# Nanobody variants against a thiol-disulfide oxidoreductase

Target, a thiol-disulfide oxidoreductase from a Halobacteriovoraceae bacterium: MKKGKILYDSYCKVCNLEIEHYKKIDENNFFEYVDIMGEGFEAKAYNLKTEQVHKYFHVINNENQILIGVDAFAYIWNQLDTFPILQRMYHNKIGNLILNLGYKFFVRFRKYLPRKKCDDNYCNI

Starting nanobody, numbered sequentially along its chain: QVQLVETGGGLVQPGGSLRLSCTASGFPHKVANKTWYRQAPGKQRELVAVITWVMQFFNYTDSVRGRFTISRDNTKNMVYLQMNSLKPEDTAVYYCNVGIAMSWGQGTQVTVSS

Structure prediction before any mutation:
């Protein structure tokens, strides 16, 4: 009954493509999809800071564990049985390092990627 | 299979200090994020602190900021929580976790009482 929660940024076009894929294959509704750009979102409800939630990808699993970055993605891949090559990389020592370095690069340069233009009063980052 | 062992808890007076340690085996990825949680009686387990390896930052829940310090030794796959200026509301069982470990250790009891 308790669902995992995916905290995602609907304004990041690249990120949103990935989230839409997860929604499509999440046929059993393992996850609740929480838009951090949505009206009424409060990072404090998850014991997180707003800055951190917008900077790093967060997933809360069904045991209330907070997973960040590559760990968060790997949890999703495992639960939805998707991206099997990436799952194998995560469990490999060198592959795990490569995924984390790739994610660090993404976080550092994400601000140069296409974003949905702010056309609402809810663009508060 | 990941096995987590938390140590260092105990009974301490308000204002005291404790250092918790966590040993993780079966998940030897030094770059995995490491976290501390706590669970007070009758409450849900809550995040206390997180440390990331690759992004090299720390984050703490507001109630412990400035009093608790998380640190790590990635060569030994260990994580630590230094707890200073302890208050009765810090009384809880403390748990660590690494990466996407799907299980919890037994935790270590911290009791702050005069």
């Amino acid at each position: 009954m308790k669902k995992g929660k995916i905290l995602y940024d609907s304004y990041c076009k690249v990120c949103n493509l990935e989230i839409e894929h997860y929604k499509k294959i999440d046929e059993n509704n393992f996850f609740e999809y929480v838009d951090i750009m949505g009206e009424g979102f409060e990072a404090k409800a998850y014991n997180l800071k707003t800055e951190q939630v917008h900077k790093y990808f967060h997933v809360i699993n069904n045991e209330n564990q907070i997973l960040i970055g590559v760990d968060a993605f790997a949890y999703i891949w495992n639960q939805l049985d998707t991206f099997p090559i990436l799952q194998r990389m995560y469990h490999n020592k060198i592959g795990n390092l490569i995924l984390n370095l790739g994610y660090k690069f993404f976080v550092r340069f994400r601000k140069y990627l296409p974003r949905k233009k702010c056309d609402d009063n809810y663009c508060n980052i | 299979q990941v096995q987590l062992v938390e140590t260092g808890g105990g009974l301490v007076q308000p204002g005291g200090s404790l250092r918790l340690s966590c040993t993780a085996s079966g998940f030897p990825h030094k770059v995995a994020n490491k976290t501390w949680y706590r669970q007070a009686p009758g409450k849900q387990r809550e995040l206390v602190a997180v440390i990331t390896w690759v992004m090299q930052f720390f984050n703490y829940t507001d109630s412990v900021r400035g009093r608790f310090t998380i640190s790590r030794d990635n060569t030994k796959n260990m994580v630590y929580l230094q707890m200073n200026s302890l208050k009765p509301e810090d009384t809880a069982v403390y748990y660590c976790n690494v990466g996407i470990a799907m299980s919890w250790g037994q935790g270590t009891q911290v009791t702050v009482s005069s």

All structures and outcomes here are computed, with each effect judged from a prediction of the interface and none measured.

## V54S

In the starting binder, the first reference, V54 of CDR2 rests against the target's helical residues N100 and K104. With serine there, predicted binding is much weaker. The model cannot place this variant reliably, so lost nonpolar contact is only a possible cause, and one that may depend on the surrounding sequence. The reference stays.

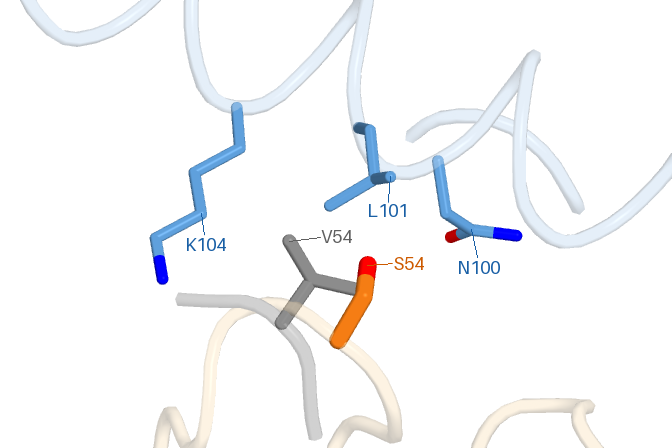
V54S beside target N100, L101 and K104, with the old side chain in gray, the new one in orange and target residues in blue. Each close-up shows one of several predicted models, with close polar atoms joined by dashes; the text goes by what most predictions agree on, which may be fewer bonds.

## F27V/N97Y

Binder F27 in CDR1 contacts target Y90, while N97 in CDR3 lies against target Q65 and hydrogen-bonds to it. The predicted effect is negative, and the pair is dropped. No dependable pose emerges. Either the smaller side chain at 27 or the bulkier one at 97 could be responsible.

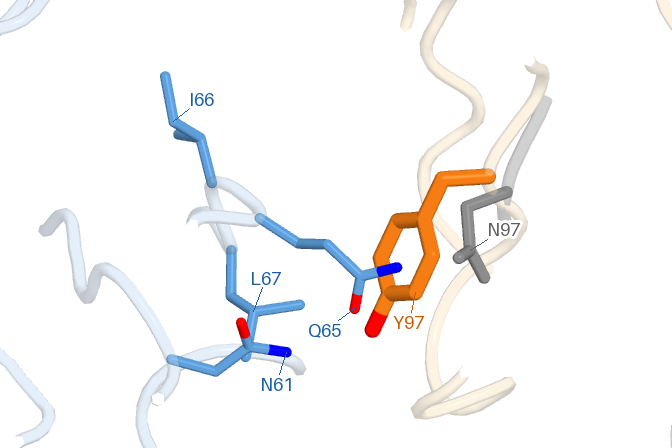
N97Y near target N61, Q65, I66 and L67.

## I100P

The binder's CDR3 residue I100 sits among target L67, D71, Y75 and Y90. The proline variant is a poorer predicted binder and is set aside. Its placement is uncertain, but proline restricts the backbone and has little reach, which may keep the loop from filling this largely hydrophobic patch.

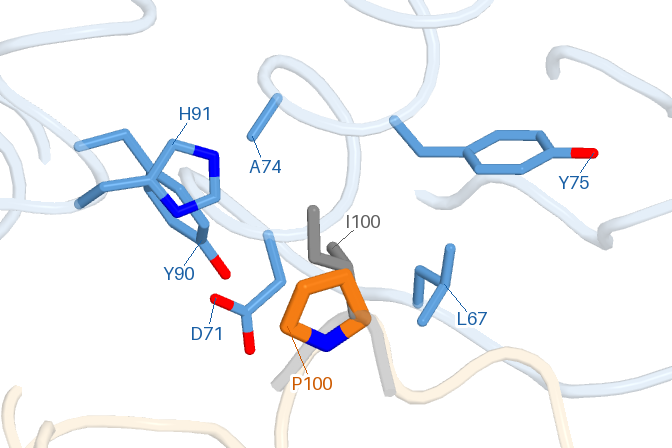
I100P with target L67, D71, A74, Y75, Y90 and H91.

## N33Q/V50Y

Binder N33 in CDR1 hydrogen-bonds to the backbone of target I68, and its own backbone bonds to target D71. V50 in CDR2 only grazes target I68. Predicted binding is essentially unchanged, so the reference stands.

Q33 keeps those bonds, adds one to the backbone of target I66 and contacts L67, while Y50 settles against I68. Binder N97 loses its bond to target Q65. A longer list of contacts need not mean a better predicted interface.

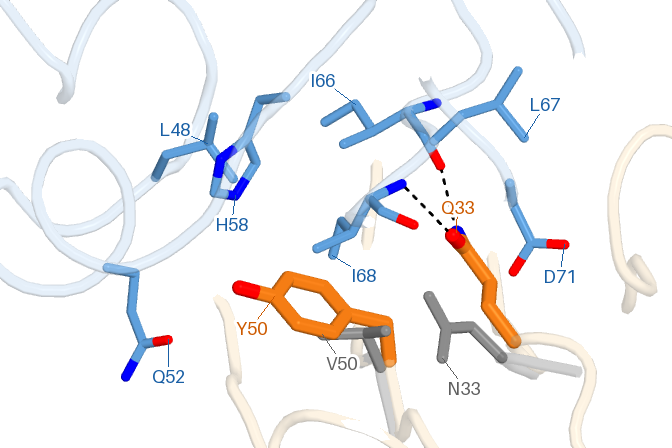
N33Q/V50Y with target L48, Q52, H58, I66, L67, I68 and D71.

## A32D/I100Y

Binder A32 in CDR1 has only marginal contact with target D71, and I100 touches target L67, D71, Y75 and Y90. Together the replacements improve predicted binding, and this variant becomes the reference.

D32 lies against target N100. Y100 retains L67, Y75 and Y90, gives up D71, reaches A74 and N78, and hydrogen-bonds to H91. Binder N33 gains a side-chain bond to target D71, while V31 loses target N96 and N97 loses its bond to Q65. Fuller coverage of the helical patch is a plausible reason, though the two replacements cannot be separated.

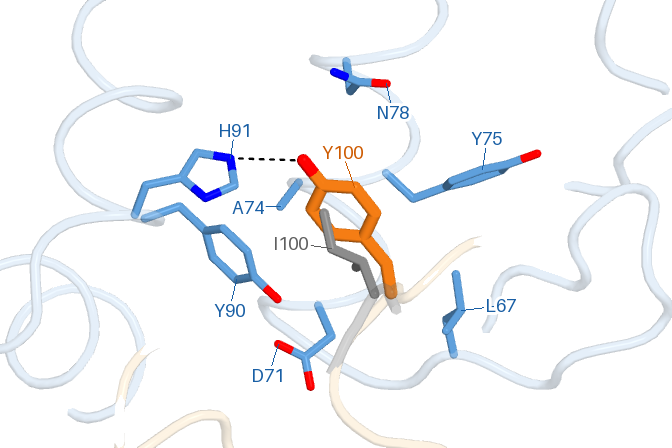
I100Y among target L67, D71, A74, Y75, N78, Y90 and H91.

## V98I/G99Q

In the binder's CDR3, V98 brushes target Q65 and the backbone of G99 hydrogen-bonds to it. Predicted binding is sharply reduced, and neither replacement is kept. The complex is too uncertain to interpret. Added bulk at either position, or the loss of glycine's flexibility, might distort the loop that presents Y100.

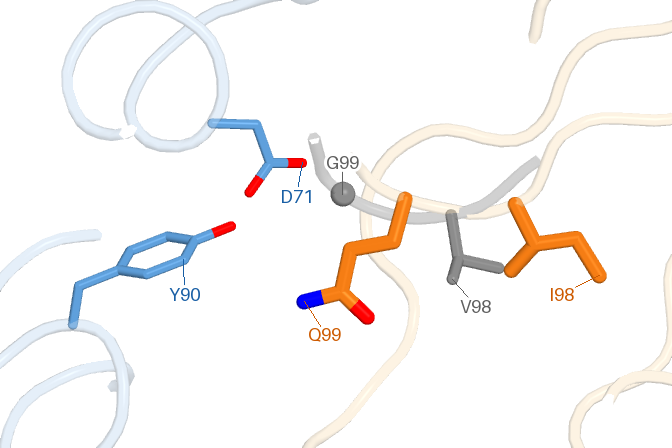
V98I/G99Q with target D71 and Y90.

## M55I

In the reference, binder M55 of CDR2 contacts target Y56, I68, G69 and Y103. Isoleucine gives a better predicted binder and is carried forward.

I55 keeps Y56 and picks up K104 while losing the other contacts, and binder D62 forms a salt bridge with target K49. The stiffer, branched side chain may seat the loop more favorably, although the contacts alone do not establish this.

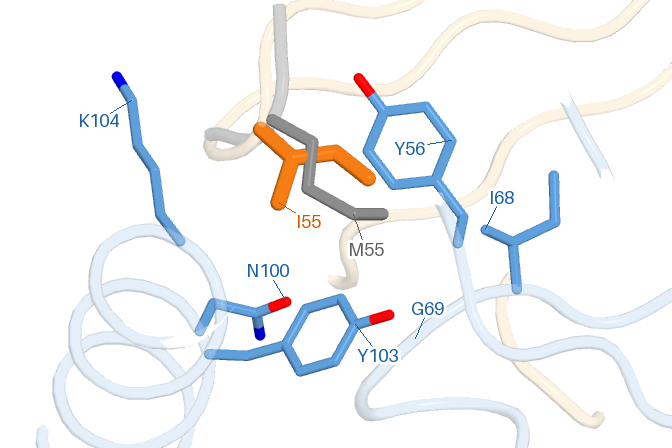
M55I with target Y56, I68, G69, N100, Y103 and K104.

## H29G/Y100D

Binder H29 in CDR1 is at the edge of contact with target K93. Y100 covers target L67, A74, Y75, N78 and Y90 and bonds to H91. The predicted effect is strongly negative, leaving the reference in place.

No trustworthy pose is found. Aspartate would bring a short, charged group into a hydrophobic patch near the acidic target D71, which seems unfavorable, but glycine may also loosen CDR1.

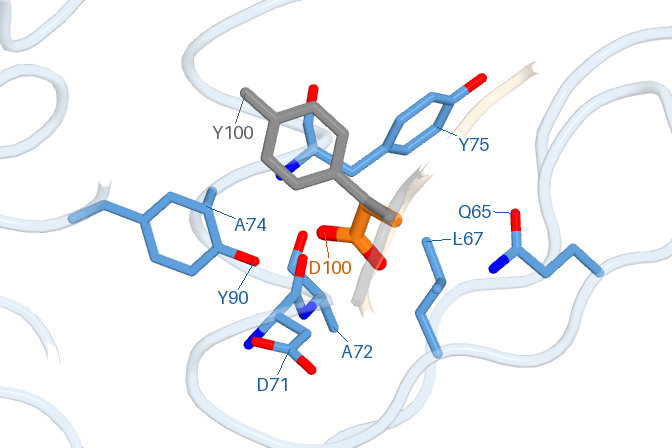
Y100D, laid onto the earlier design's pose, with target Q65, L67, D71, A72, A74, Y75 and Y90.

## F57Y

The ring of binder F57 in CDR2 lies against target Q52, Y56 and I68. Predicted binding is stronger with tyrosine, which enters the reference.

Y57 preserves that packing and also touches and hydrogen-bonds to target H58. The backbone of binder F58 gains a bond to target Q52, while binder N59 loses one, and binder I55 and Q56 lose their interactions with target K104. The hydroxyl probably helps by finding a polar partner without sacrificing the ring.

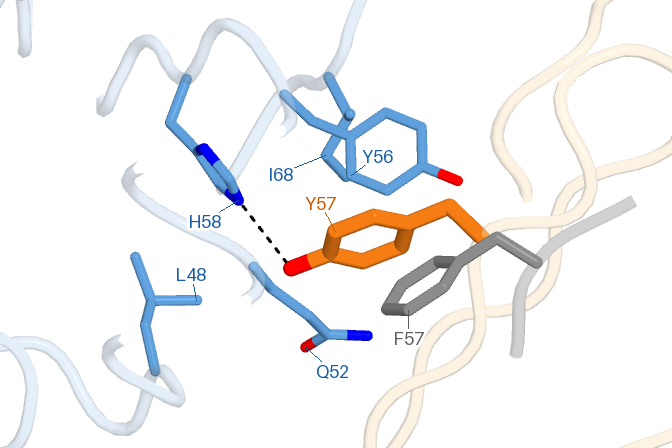
F57Y with target L48, Q52, Y56, H58 and I68.

## N33Y/V54S/M102E

Binder N33 bonds to target D71 and the I68 backbone. V54 contacts target N100 and L101, with a backbone bond to K104, and M102 in CDR3 leans on target Y75. This variant is a much poorer predicted binder and is not retained.

Y33 touches I68 and D71 without the former hydrogen bonds, and S54 only skims K104. E102 keeps Y75 and bonds to target Q79. Binder D32 loses target N100, and Y57 no longer packs against H58. A large ring at 33 may displace its neighbors, but no single replacement can be blamed.

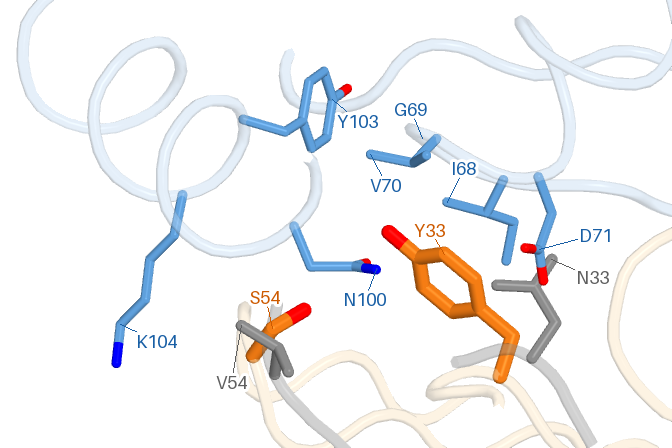
N33Y/V54S with target I68, G69, V70, D71, N100, Y103 and K104.

## Y100M

Binder Y100 spans target L67, A74, Y75, N78 and Y90 and hydrogen-bonds to H91. Methionine leaves predicted binding about the same, and tyrosine remains in the reference.

M100 covers the same residues without the H91 bond. This suggests that filling the patch with a large, mostly nonpolar side chain matters more than aromaticity or that hydrogen bond.

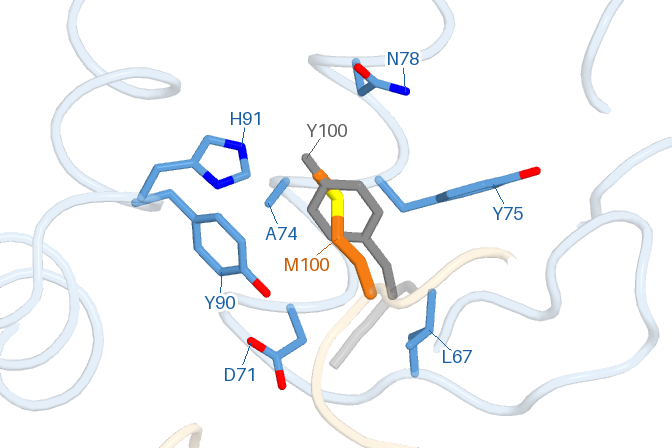
Y100M among target L67, D71, A74, Y75, N78, Y90 and H91.

## A101M

Binder A101 in CDR3 makes only slight contact with target Q65. The predicted effect is neutral, and alanine is kept. M101 is just as peripheral, so its extra length probably points away from the target.

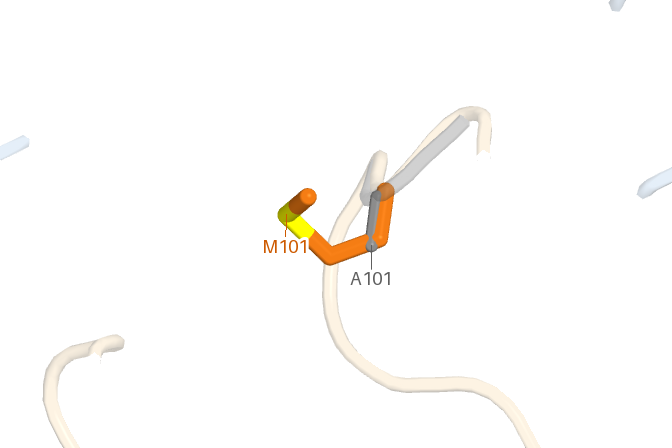
A101M, with no target residue close enough to be drawn.

## V54S/A101S

Binder V54 contacts target N100 and L101 and bonds through its backbone to K104, while A101 grazes target Q65. The predicted effect is positive, and both serines join the reference.

S54 retains only N100, and S101 still hardly meets Q65. Binder W53 gains target N100 and I55 regains K104, although D32 now sits near the like-charged target D71. A smaller residue at 54 may let its neighbors settle closer. Since V54S alone is strongly unfavorable in the starting design, its effect appears to depend on S101 or on the replacements accumulated since.

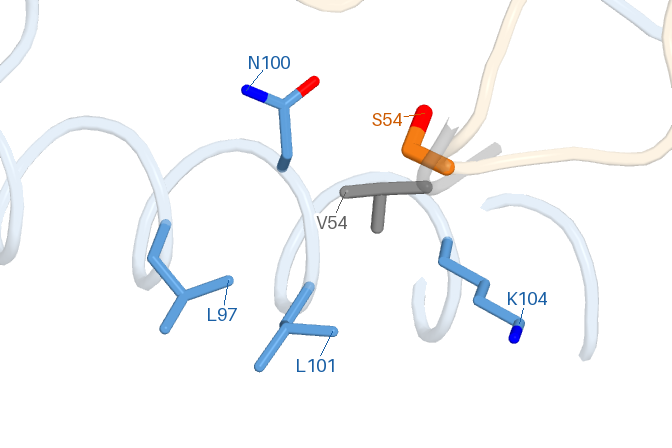
V54S with target L97, N100, L101 and K104.

## N33L/F58I/M102Q

Binder N33 contacts and hydrogen-bonds to target I68 and D71. F58 in CDR2 bonds through its backbone to target Q52, and M102 now rests on target E63. Predicted binding is improved, making this the new reference.

L33 gives up the side-chain bonds but packs against L67 and D71, keeping its backbone bond to D71. I58 preserves the Q52 bond, and binder Y57 adds another. Q102 bonds to target N62 and E63, while binder W104 loses its E63 bond. Nonpolar contact at 33 and polar pairing at 102 could both contribute.

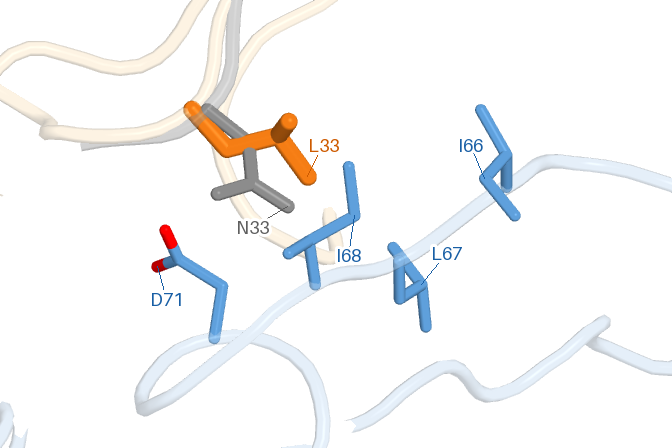
N33L with target I66, L67, I68 and D71.

## P28T

Binder P28 in CDR1 lightly touches target H91 and K93. Predicted binding shows no clear change, so proline stays. T28 bonds to the H91 backbone, and binder W104 recovers its bond to target E63. Such peripheral bonds may do little more than replace bonds to water.

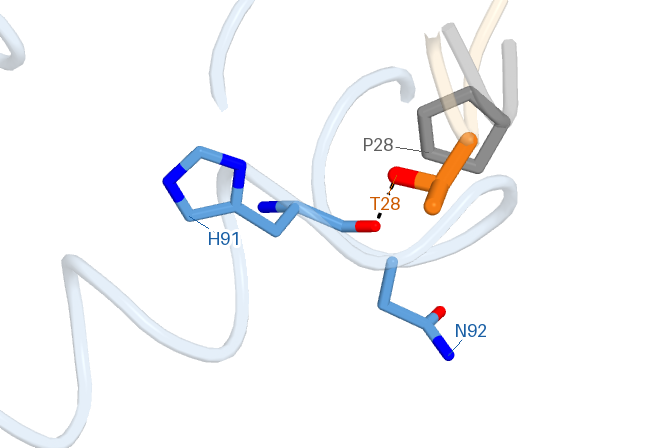
P28T beside target H91 and N92.

## L33A/Y57Q

Binder L33 lies against target L67 and D71. Y57 contacts target Q52, Y56, H58 and I68, bonding to Q52 and H58. Predicted binding is far weaker, and the pair is discarded. The model finds no convincing arrangement. Both replacements remove packing surface, which is a likely cause, but their shares are unknown.

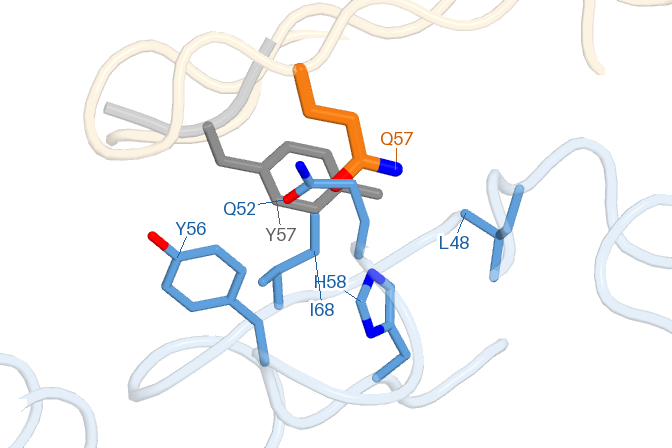
Y57Q with target L48, Q52, Y56, H58 and I68.

## L33K

Binder L33 packs against target L67 and D71, with a backbone bond to D71. Lysine greatly reduces predicted binding, so leucine is retained.

K33 touches L67, I68 and D71, but loses the backbone bond and forms no salt bridge. Binder D32 moves away from target D71 and N100. The likely cost is an unpaired charge beside hydrophobic strand residues, even with an acid nearby.

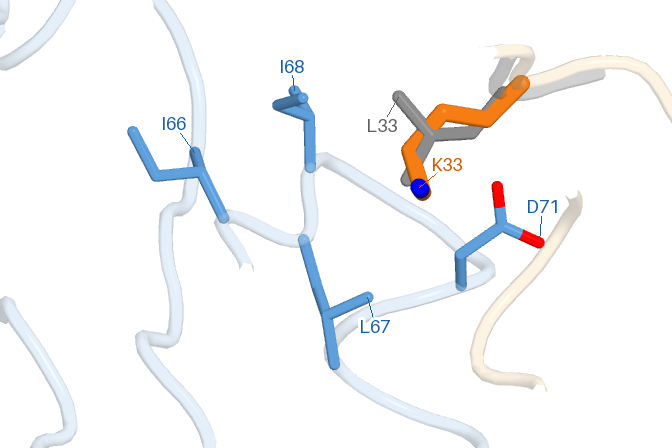
L33K with target I66, L67, I68 and D71.

## N97F

In the reference, binder N97 makes only glancing contact with target Q65. Phenylalanine has a large negative predicted effect and is not adopted.

F97 packs against Q65 and L67, but binder S101 loses its backbone bond to Q65, and Q102 loses its bonds to target N62 and E63. The ring seems to push CDR3 out of position, consistent with the poorer prediction for the variant carrying N97Y.

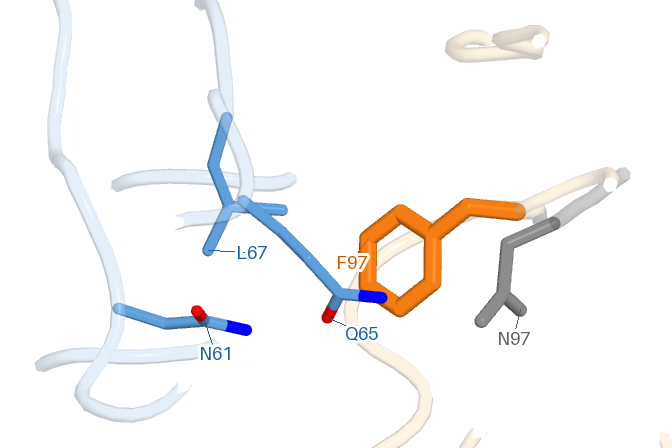
N97F with target N61, Q65 and L67.

## The final design and what the target favors

The best design carries A32D/N33L/V54S/M55I/F57Y/F58I/I100Y/A101S/M102Q. Its predicted binding is much stronger than that of the start, and its interface is modelled with confidence.

Final sequence: QVQLVETGGGLVQPGGSLRLSCTASGFPHKVDLKTWYRQAPGKQRELVAVITWSIQYINYTDSVRGRFTISRDNTKNMVYLQMNSLKPEDTAVYYCNVGYSQSWGQGTQVTVSS

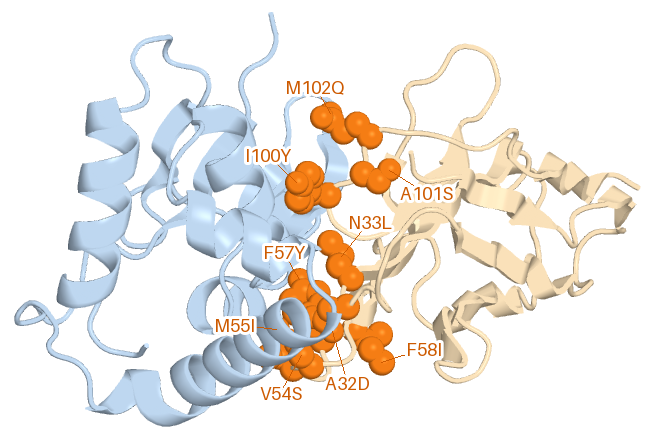
The whole final complex, with the target in pale blue, the binder in pale orange and side chains that differ from the start as orange spheres.

The predictions favor a large, mostly nonpolar side chain at binder position 100, tyrosine or methionine, covering target L67, A74, Y75, N78 and Y90. At binder 57 they favor tyrosine, which packs against target Y56 and I68 and bonds to Q52 and H58. Isoleucine is preferred to methionine at binder 55, beside target Y56, Y103 and K104. Binder 33 appears to suit a medium-sized, uncharged residue against target L67 and D71, with leucine in the best design.

Around the target's Q65–I66 strand and the nearby N62–E63 loop, the favored design makes hydrogen bonds through binder Y37, the S101 backbone and Q102. Its D32, S54, I58, S101 and Q102 all arrive in combinations, so their individual value is uncertain, and S54 is favorable only in some sequence contexts.

The predictions argue against lysine at binder 33, proline at 100 and aromatic bulk at 97. With less certainty, because the replacements come in pairs, they also disfavor aspartate at 100, enlarging 98 and 99 together, and stripping the packing from 33 and 57. Extra bulk at 101 or an added hydrogen bond at 28 brings no predicted gain.